Biochemist: The target is the photosystem II reaction center Psb28 protein: AEIQFSKGVAETVVPEVRLSKSKNGQSGMAKFYFLEPTILAKESTDDITGMYLIDDEGEIITREVKGKFINGRPTAIEATVILNSQPEWDRFMRFMERYGAENGLGFSKSE

The starting antibody Fv, with heavy (HC) and light (LC) chains each numbered sequentially, is: VH: QVQLVQSGAEVKKPGASVKVSCKASGYLSTNSPINWVRQAPGQGLEWMGDITPKDGKTQYDKKFQGRVTMTRDTSISTAYMELSRLRSDDTAVYYCARSFRFMNSFFGMGVWGQGTTVTVSS VL: DIQMTQSPSFLSASVGDRVTITCRASQGIGYGVAWYQQKPEKAPKRLIYAADTKASGVPSRFSGSGSGTEFTLTISSLQPEDFATYYCQQAENSPWTFGQGTKLEIK

Backbone model:
């Protein structure tokens, strides 16, 4: 599993991800924050066209991708995935399990 | 993608020790704990403890503390569970399983080994 | 330690039936529940995690719900391959305790 901001170009920086889900289960949201992502270090070679979450089942796509500037330089990317149903939530969680296991993302329990 | 393959069945006498291995076929995620769960004949599942491969940190159910030791060898993608001072009521199938937690979401144990039967009899 | 109590311990049902299995935690555990299916002489298989999220490869007839202290696993239309033992598990506080199991038998 991998994340891309331009088709065919894997992002190697592991993001922070925050999840929320509505009480009635009708919608959810995942916010991704990439500090100093690889795509930003590769100046003007590739356009950022979105965020693509890619695994064996295919792609999850969002165009809610925003650059963050520090001292006039693009330093971070924030991206938002909107999940409009339980099946979309379940599909997203399958991606997160695959990606997290492969990239050491996980374990937030304080104990 | 990942499969967990356990060592073969064991027959032991009371007072002995047993060491069961659990090898990941494929890569072993360093942050995902390997859990050990046993099941006595006709009984339910009983969590014994886990080990995180990256740093070797363990936690054990207090029922087994003092008798169980969980270790790993990351160079061969293998976790181990050793149970000492065996009793007849330690007769069970012993499973290894990989768990995962992300943020506030517990993903459970998504990958299980095939189980290792340990029989303790005089 | 958090105790997980399943009900019923046994359930006899026919193909096509809707089945509900309940798991009750001895204290609040948020959404920290997983459900497993186990067939004879096989390792458990994860069905549901985070109380309501269906695992990869699990048929749509399986669903989970609940939060806090009471959780349910529902099979909307029972199939022949669903006759098995079902377990819940909590992961809010170590040890990660399992319920005692529910054996689902063909009528």
């Amino acid at each position: 599993a991998e994340i891309q901001f331009s088709k065919g170009v894997a992002e190697t920086v592991v993001p922070e991800v925050r999840l929320s889900k509505s009480k009635n289960g009708q919608s959810g949201m995942a916010k991704f924050y990439f500090l100093e992502p690889t795509i930003l270090a590769k100046e003007s070679t590739d356009d950022i066209t979105g965020m693509y979450l890619i695994d064996d089942e295919g792609e999850i796509i969002t165009r809610e991708v925003k650059g963050k500037f520090i001292n006039g330089r693009p330093t971070a990317i924030e991206a938002t995935v909107i999940l409009n149903s339980q099946p979309e939530w379940d599909r997203f969680m399958r991606f997160m399990e695959r990606y997290g296991a492969e990239n050491g993302l996980g374990f937030s329990k304080s104990e | 993608q990942v499969q967990l393959v356990q060592s073969g069945a064991e027959v032991k006498k009371p007072g002995a020790s047993v060491k069961v291995s659990c090898k990941a076929s494929g890569y072993l995620s360093t942050n995902s704990p390997i859990n050990w769960v046993r099941q006595a004949p006709g009984q339910g599942l009983e969590w014994m403890g886990d080990i995180t491969p990256k740093d070797g940190k363990t936690q054990y159910d207090k029922k087994f503390q003092g008798r169980v030791t969980m270790t790993r060898d990351t160079s061969i993608s293998t976790a181990y569970m050793e149970l000492s001072r065996l009793r007849s009521d330690d007769t069970a199938v012993y499973y290894c399983a990989r768990s995962f937690r992300f943020m506030n979401s517990f993903f459970g144990m998504g990958v299980w080994g095939q189980g290792t039967t340990v029989t303790v009899s005089s | 330690d958090i105790q997980m109590t399943q009900s019923p311990s046994f359930l006899s049902a026919s193909v096509g039936d809707r089945v509900t299995i309940t798991c009750r935690a001895s204290q609040g555990i948020g959404y920290g529940v997983a459900w497993y299916q186990q067939k004879p002489e096989k390792a458990p298989k994860r069905l549901i995690y985070a109380a309501d999220t269906k695992a990869s490869g699990v048929p749509s007839r399986f669903s989970g719900s609940g939060s806090g202290t009471e959780f349910t696993l529902t099979i909307s239309s029972l199939q022949p391959e669903d006759f098995a033992t079902y377990y819940c598990q909590q992961a809010e506080n170590s040890p990660w305790t399992f319920g005692q199991g529910t054996k689902l038998e063909i009528k």

Structural biologist: Every structure and binding outcome we discuss is a computational prediction, not a measurement.

Biochemist: What happens with LC D52Q and LC T53Y?

Structural biologist: Predicted binding is far weaker. In the starting design, LC Asp52 forms a salt bridge with target Lys21, while LC Thr53 nestles against target Trp89, Asp90 and Met93 and hydrogen-bonds to the tryptophan. The variant has no reliable pose, but lost charge and added bulk are plausible causes.

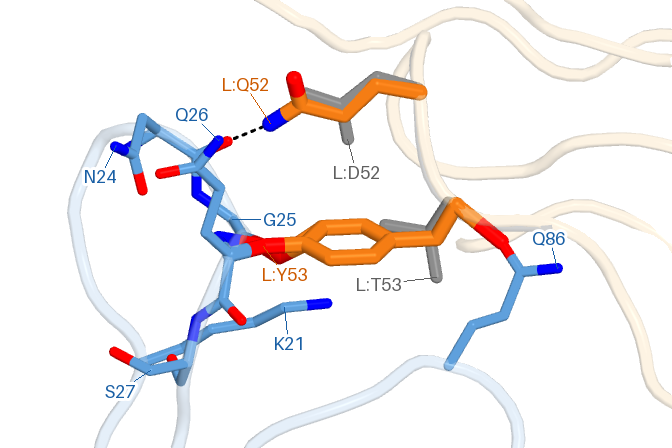
LC D52Q and T53Y near target Lys21 and Gln86, with the old binder overlaid on the new pose, old side chains gray, new ones orange and target residues blue. Only one of the repeated predictions is pictured each time, with dashes for its possible hydrogen bonds; only those that persist from model to model count as bonds in the text.

Biochemist: What about HC F100R with HC F107V?

Structural biologist: That ranks far lower than the start. HC Phe100 lies against target Glu97, Gly100, Leu105 and Gly106, and HC Phe107 against target Met93 and Glu97. Removing both rings may cost too much packing surface, though the new placement is uncertain.

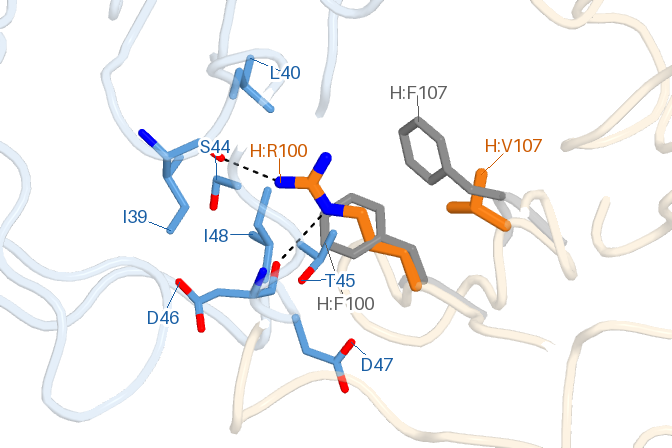
HC F100R and F107V near target Ile39, Leu40 and Asp46, with the old binder overlaid.

Biochemist: And LC T53V with LC K54L?

Structural biologist: The pair is predicted to be deleterious. Valine resembles threonine in size but lacks the hydroxyl for bonding to target Trp89, while LC Lys54 only grazes target Asp90. The hydroxyl may matter, but there is no dependable pose to check.

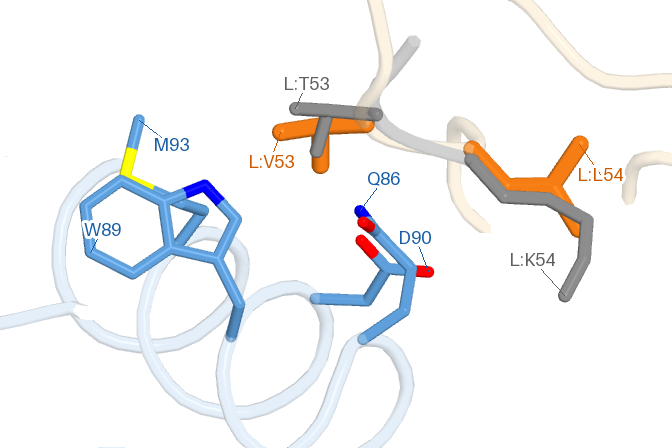
LC T53V and K54L beside target Trp89, Asp90 and Met93.

Biochemist: How does HC Y27K with LC K54R fare?

Structural biologist: Predicted affinity is lower. HC Tyr27 rests on target Ala101 and Glu102 and hydrogen-bonds to their backbone. A flexible lysine may substitute poorly for that ring, although the new contacts cannot be assigned for either mutation.

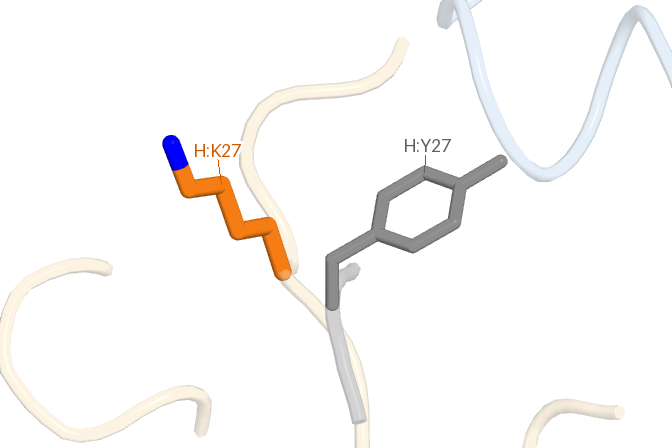
HC Y27K, with the old binder overlaid and no target residue near enough to draw.

Biochemist: What do HC T52N and HC F102M do?

Structural biologist: Predicted binding is slightly stronger, and this becomes the working design. HC Met102, flexible and still hydrophobic, keeps the phenylalanine's contacts with target Leu19, Met96 and Leu105 but loses Val17. HC Asn52 brushes target Phe107, where threonine had no stable contact, and HC Tyr27 lets go of target Ala101. These changes don't clearly explain the small gain.

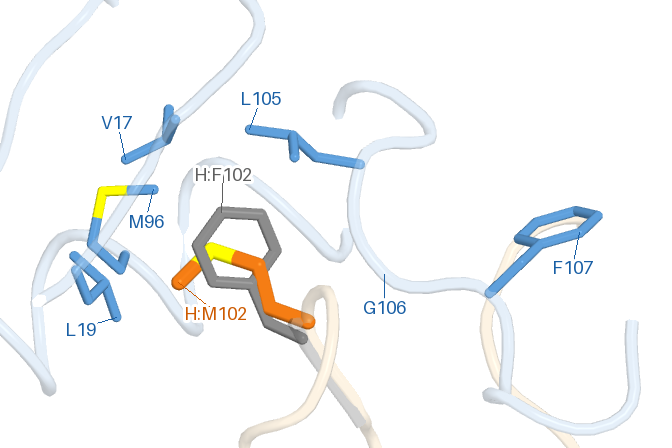
HC F102M among target Val17, Leu19, Met96 and Leu105.

Biochemist: From there, what about HC M102L with LC T53L?

Structural biologist: The modelled interaction gets much weaker, with no trustworthy pose. Leucine keeps HC 102 hydrophobic, though its branching may fit differently. At LC 53 it adds bulk and cannot hydrogen-bond to target Trp89. Either mutation could be responsible.

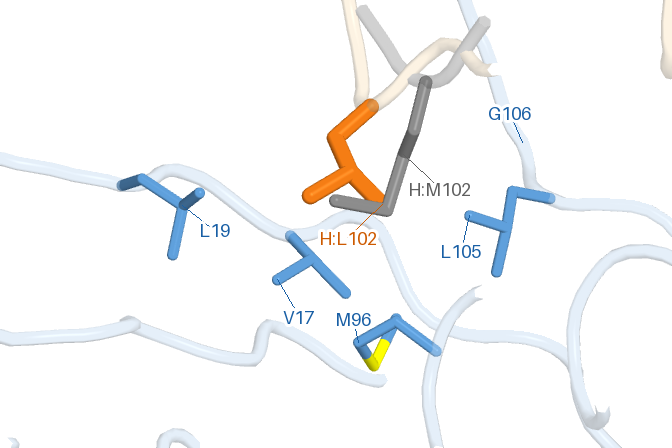
HC M102L beside target Leu19, Met96 and Leu105.

Biochemist: And HC K54L with HC R101L?

Structural biologist: The pair is predicted to be neutral, so neither is kept. HC 54 makes no lasting contact either way. HC Arg101 leans on target Lys109, whereas leucine only skims target Phe107. The pose shifts, and new bonds from HC Ser29 and Asn31 to the target backbone may offset packing lost by HC Phe100 and Phe107.

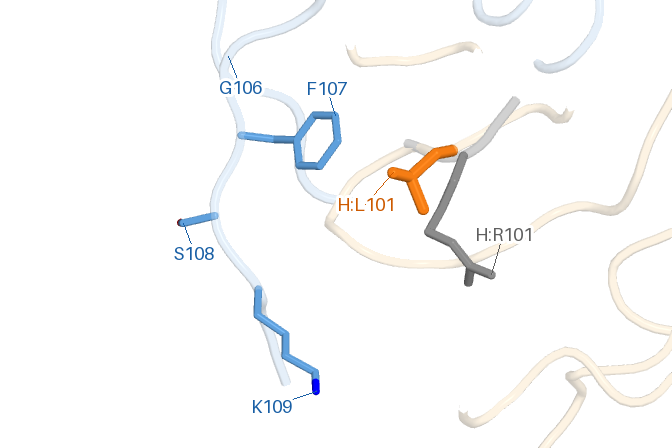
HC R101L alongside target Gly106 through Lys109.

Biochemist: What comes of HC S32F with the reversion HC M102F?

Structural biologist: Predicted affinity is about the same, and the working design stays. HC Phe102 regains target Val17. HC Phe32 meets target Gly100 and Ala101, where serine only grazed target Phe107, but HC Phe100 loses target Gly100. The extra aromatic surface brings no evident net benefit.

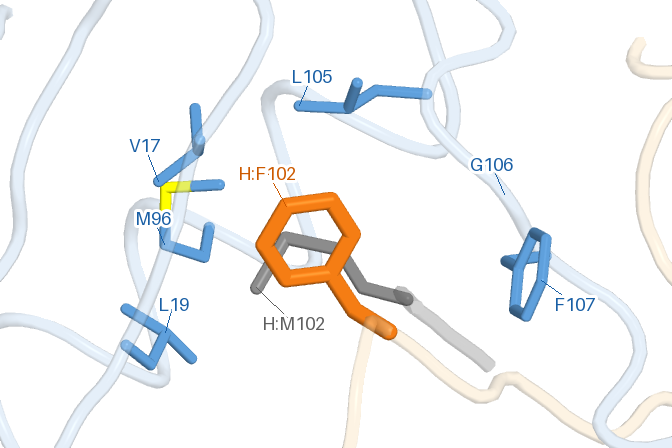
HC M102F among target Val17, Leu19, Met96 and Leu105.

Biochemist: How about LC Y49E and LC T53Y?

Structural biologist: This variant ranks far lower and cannot be placed reliably. LC Tyr49 and Thr53 both normally touch target Met93. A carboxylate probably suits that nonpolar side chain poorly, and tyrosine may overfill the threonine's space.

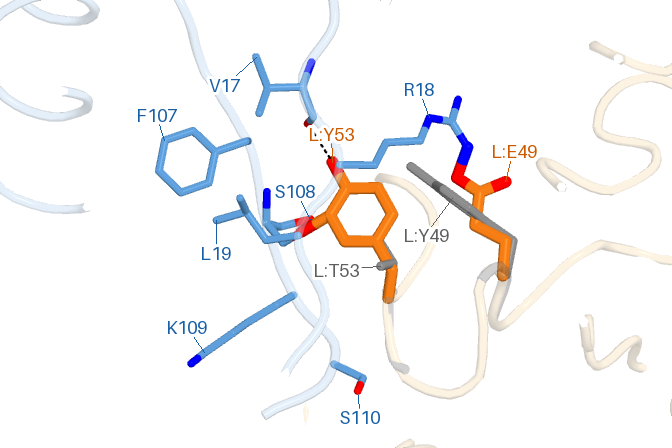
LC Y49E and T53Y near target Val17, Leu19 and Phe107, with the old binder overlaid.

Biochemist: And HC N31S with LC T53W?

Structural biologist: Predicted binding is much weaker. HC Asn31 sits against target Gly104 and Phe107, which serine may not reach, and tryptophan is far larger than LC Thr53. The new contacts are uncertain, but the result fits a need for a small residue beside target Trp89.

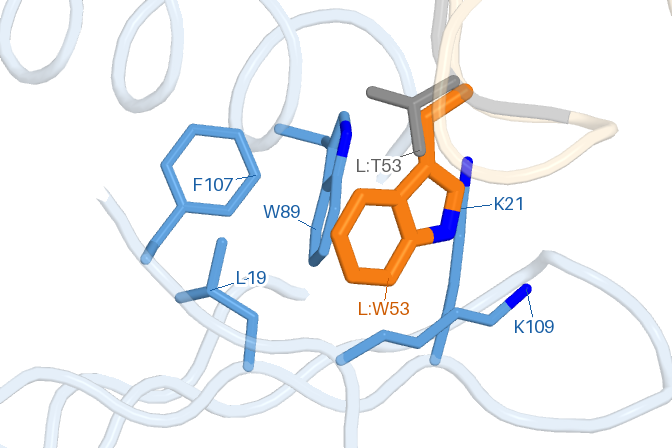
LC T53W near target Leu19, Lys21 and Trp89, with the old binder overlaid.

Biochemist: What about LC D52T with LC K54L?

Structural biologist: That is predicted to be deleterious. LC Thr52 trades the salt bridge to target Lys21 for a hydrogen bond and keeps its backbone bond to target Gln86. LC Leu54, like the lysine, hardly reaches target Asp90. Elsewhere, HC Ser29 gains contacts and HC Phe100 loses target Glu97, so no single cause stands out.

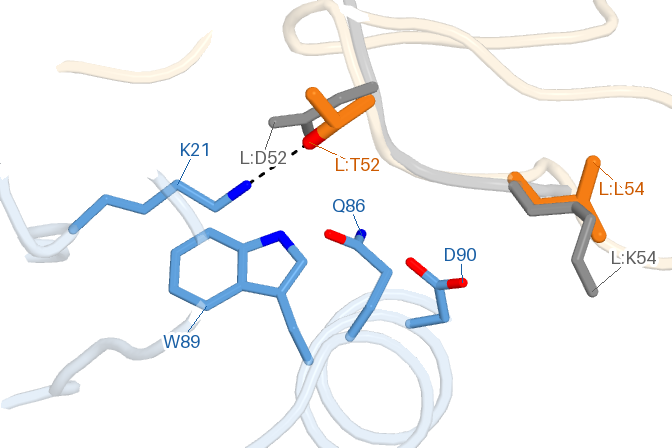
LC D52T and K54L beside target Lys21, Gln86 and Asp90.

Biochemist: How do HC R101K and LC D52S fare?

Structural biologist: Predicted affinity is far lower. Lysine keeps the charge of HC Arg101 but may pack differently against target Lys109, and serine cannot form the salt bridge to target Lys21. Without a credible pose, the size of the drop is unexplained.

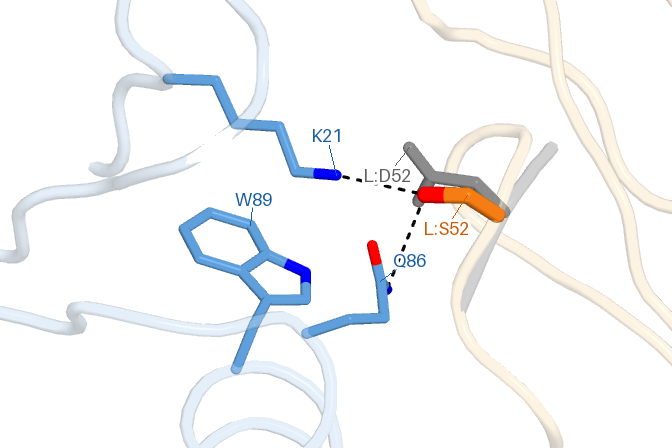
LC D52S beside target Lys21, Gln86 and Trp89.

Biochemist: And HC F100L with LC D52T?

Structural biologist: Predicted affinity is higher, and both enter the working design. LC Thr52 again hydrogen-bonds to target Lys21. The smaller HC Leu100 keeps target Glu97 but releases Gly100 and Gly106. Meanwhile, HC Met103 gains target Leu19, Met93 and Met96 as HC Met102 leaves Leu19. The loop may settle better into this hydrophobic patch, though neither mutation is tested alone.

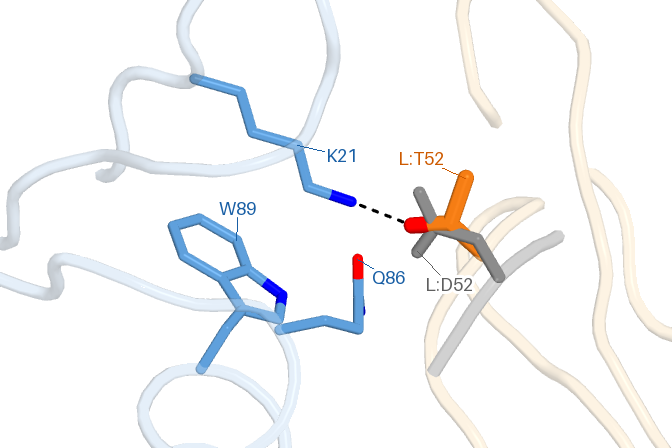
LC D52T beside target Lys21, Gln86 and Trp89.

Biochemist: What do HC T30H and HC Q59L do?

Structural biologist: The modelled interaction is essentially unchanged, so neither is kept. HC His30 packs against target Gly104 and bonds to its backbone, where threonine scarcely touched. HC 59 makes no persistent contact either way. HC Asp50 nears target Glu111, and repulsion may cancel any gain.

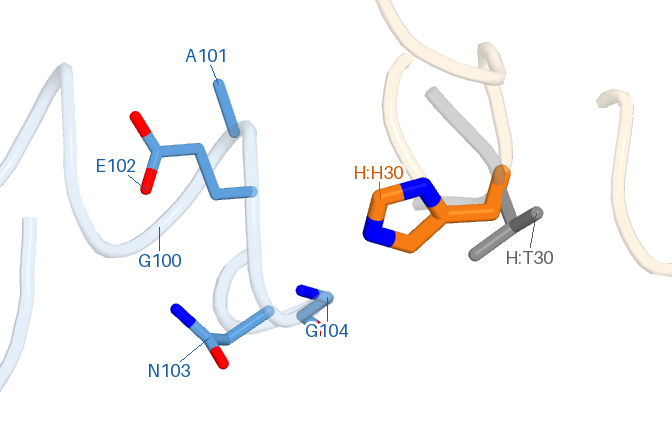
HC T30H alongside target Gly100 through Gly104.

Biochemist: What about HC R101Y with HC M103E?

Structural biologist: That ranks lower. The pose shifts, and HC 101 swaps its backbone bond with target Phe107 for a bond to the backbone of target Leu105 and nearby packing. HC Glu103 abandons target Val17, Leu19, Met93 and Met96, probably because burying a charge there is costly.

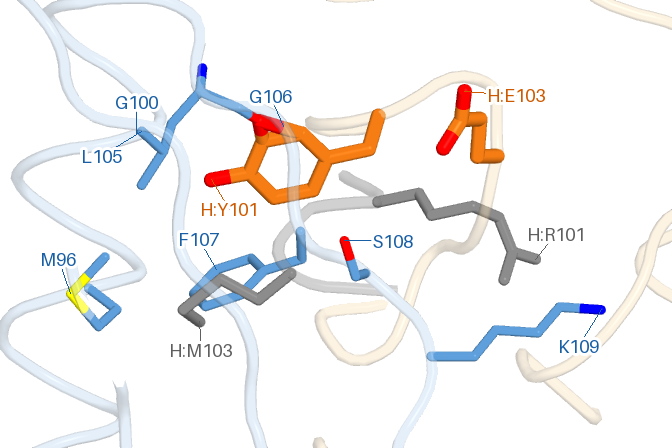
HC R101Y and M103E near target Met96, Leu105 and Phe107.

Biochemist: And HC R101Y with LC W96F?

Structural biologist: This pair is predicted to be beneficial and joins the working design. HC Tyr101 keeps the backbone bond to target Phe107, packs against it and Lys109, and hydrogen-bonds to that lysine. LC Phe96 just reaches target Lys109, unlike the tryptophan, and LC Tyr31 gains target Lys21, Ser22 and Lys23. Both mutations may contribute.

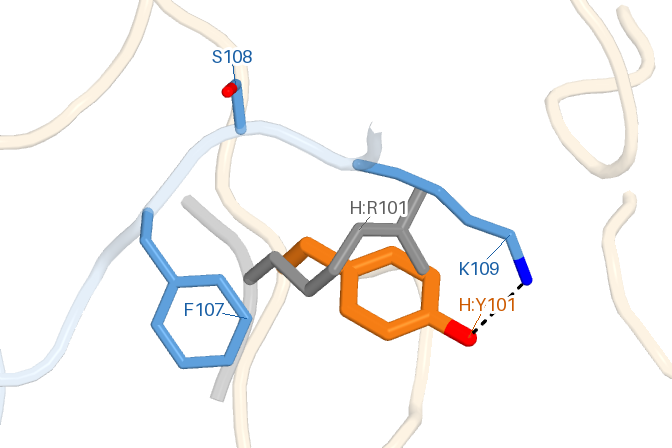
HC R101Y beside target Phe107, Ser108 and Lys109.

Biochemist: How about HC M102T with HC M103Y?

Structural biologist: Predicted binding is far weaker. In a shifted pose, HC 102 trades target Met96 and Leu105 for Val17, while HC Tyr103 moves toward target Glu16, Arg18 and Phe107. Losing both methionines probably leaves the hydrophobic patch poorly covered.

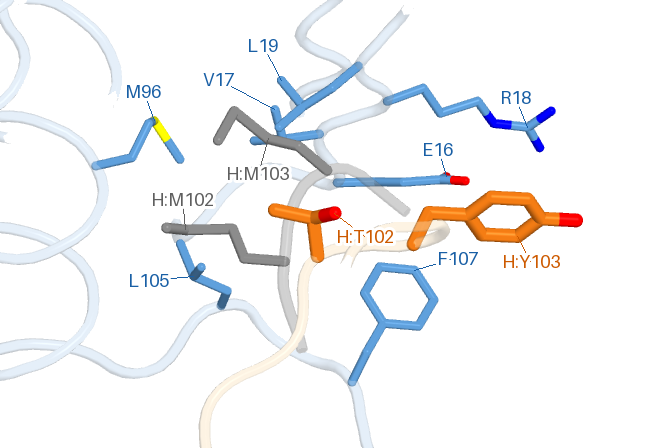
HC M102T and M103Y near target Val17, Arg18 and Met96, with the old binder overlaid.

Biochemist: And HC M103Y with LC Y31F?

Structural biologist: The modelled interaction gets weaker. The pose moves and HC Tyr103 has no consistent hold on the target. LC Phe31 lies against target Leu19, Lys21 and Trp89 but, lacking a hydroxyl, no longer bonds to the backbone of target Ser22 and Lys23. Either loss could matter.

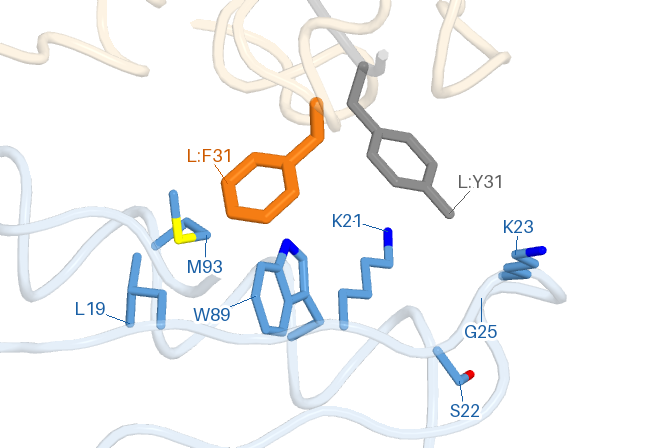
LC Y31F near target Leu19, Lys21 and Trp89.

Biochemist: What about HC M103Y with HC G110D?

Structural biologist: That is predicted to be neutral and is not kept. Here HC Tyr103 retains target Val17, Leu19 and Met96 and adds bonds to the target backbone, so a ring can fit. HC Asp110, unlike the glycine, approaches target Glu97, and repulsion may offset those bonds.

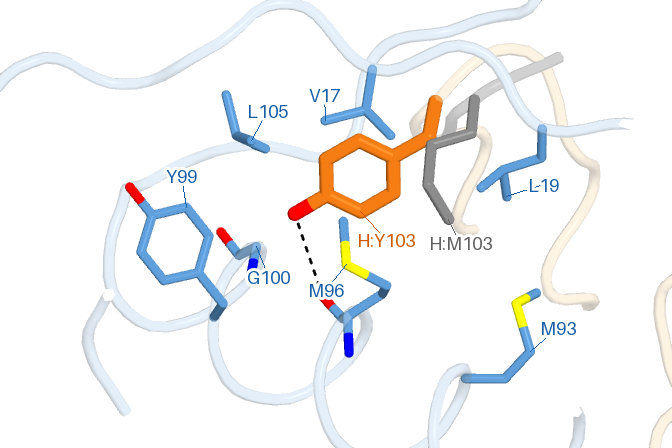
HC M103Y among target Val17, Leu19, Met96 and Leu105.

Biochemist: Which design is best overall?

Structural biologist: The one carrying HC T52N, F100L, R101Y and F102M with LC D52T and W96F. It ranks far higher than the start, with moderate confidence in its predicted interface. Its sequence is: VH: QVQLVQSGAEVKKPGASVKVSCKASGYLSTNSPINWVRQAPGQGLEWMGDINPKDGKTQYDKKFQGRVTMTRDTSISTAYMELSRLRSDDTAVYYCARSLYMMNSFFGMGVWGQGTTVTVSS VL: DIQMTQSPSFLSASVGDRVTITCRASQGIGYGVAWYQQKPEKAPKRLIYAATTKASGVPSRFSGSGSGTEFTLTISSLQPEDFATYYCQQAENSPFTFGQGTKLEIK

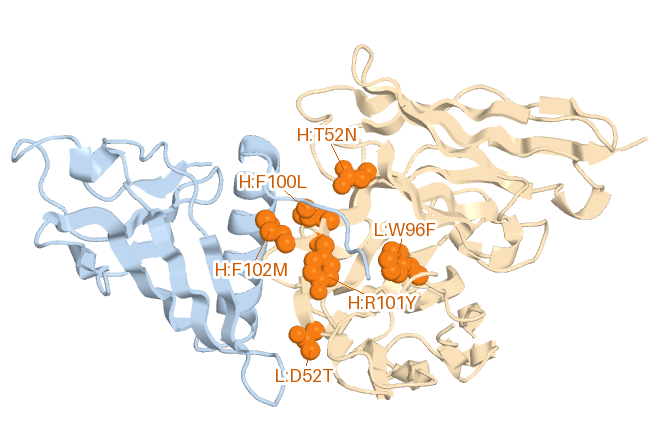
The final complex, with the target pale blue, the binder pale orange and mutated side chains as orange spheres.

Biochemist: What does this target want from a binder?

Structural biologist: The predictions favor hydrophobic cover for target Val17, Leu19, Met96 and Leu105, supplied by methionines at HC 102 and 103, though aromatic rings sometimes fit. They favor HC Leu100 and Tyr101 along target Gly106 to Lys109, and small, hydroxyl-bearing LC Thr53 against target Trp89. The best design also keeps rings at HC 107 and LC 49 on target Met93, and LC Arg46 paired with target Glu97. Because the mutations come in pairs, individual preferences are inferences, but the predictions argue against bulk at LC 53, charge on the hydrophobic patch and trading the two methionines for threonine and tyrosine together.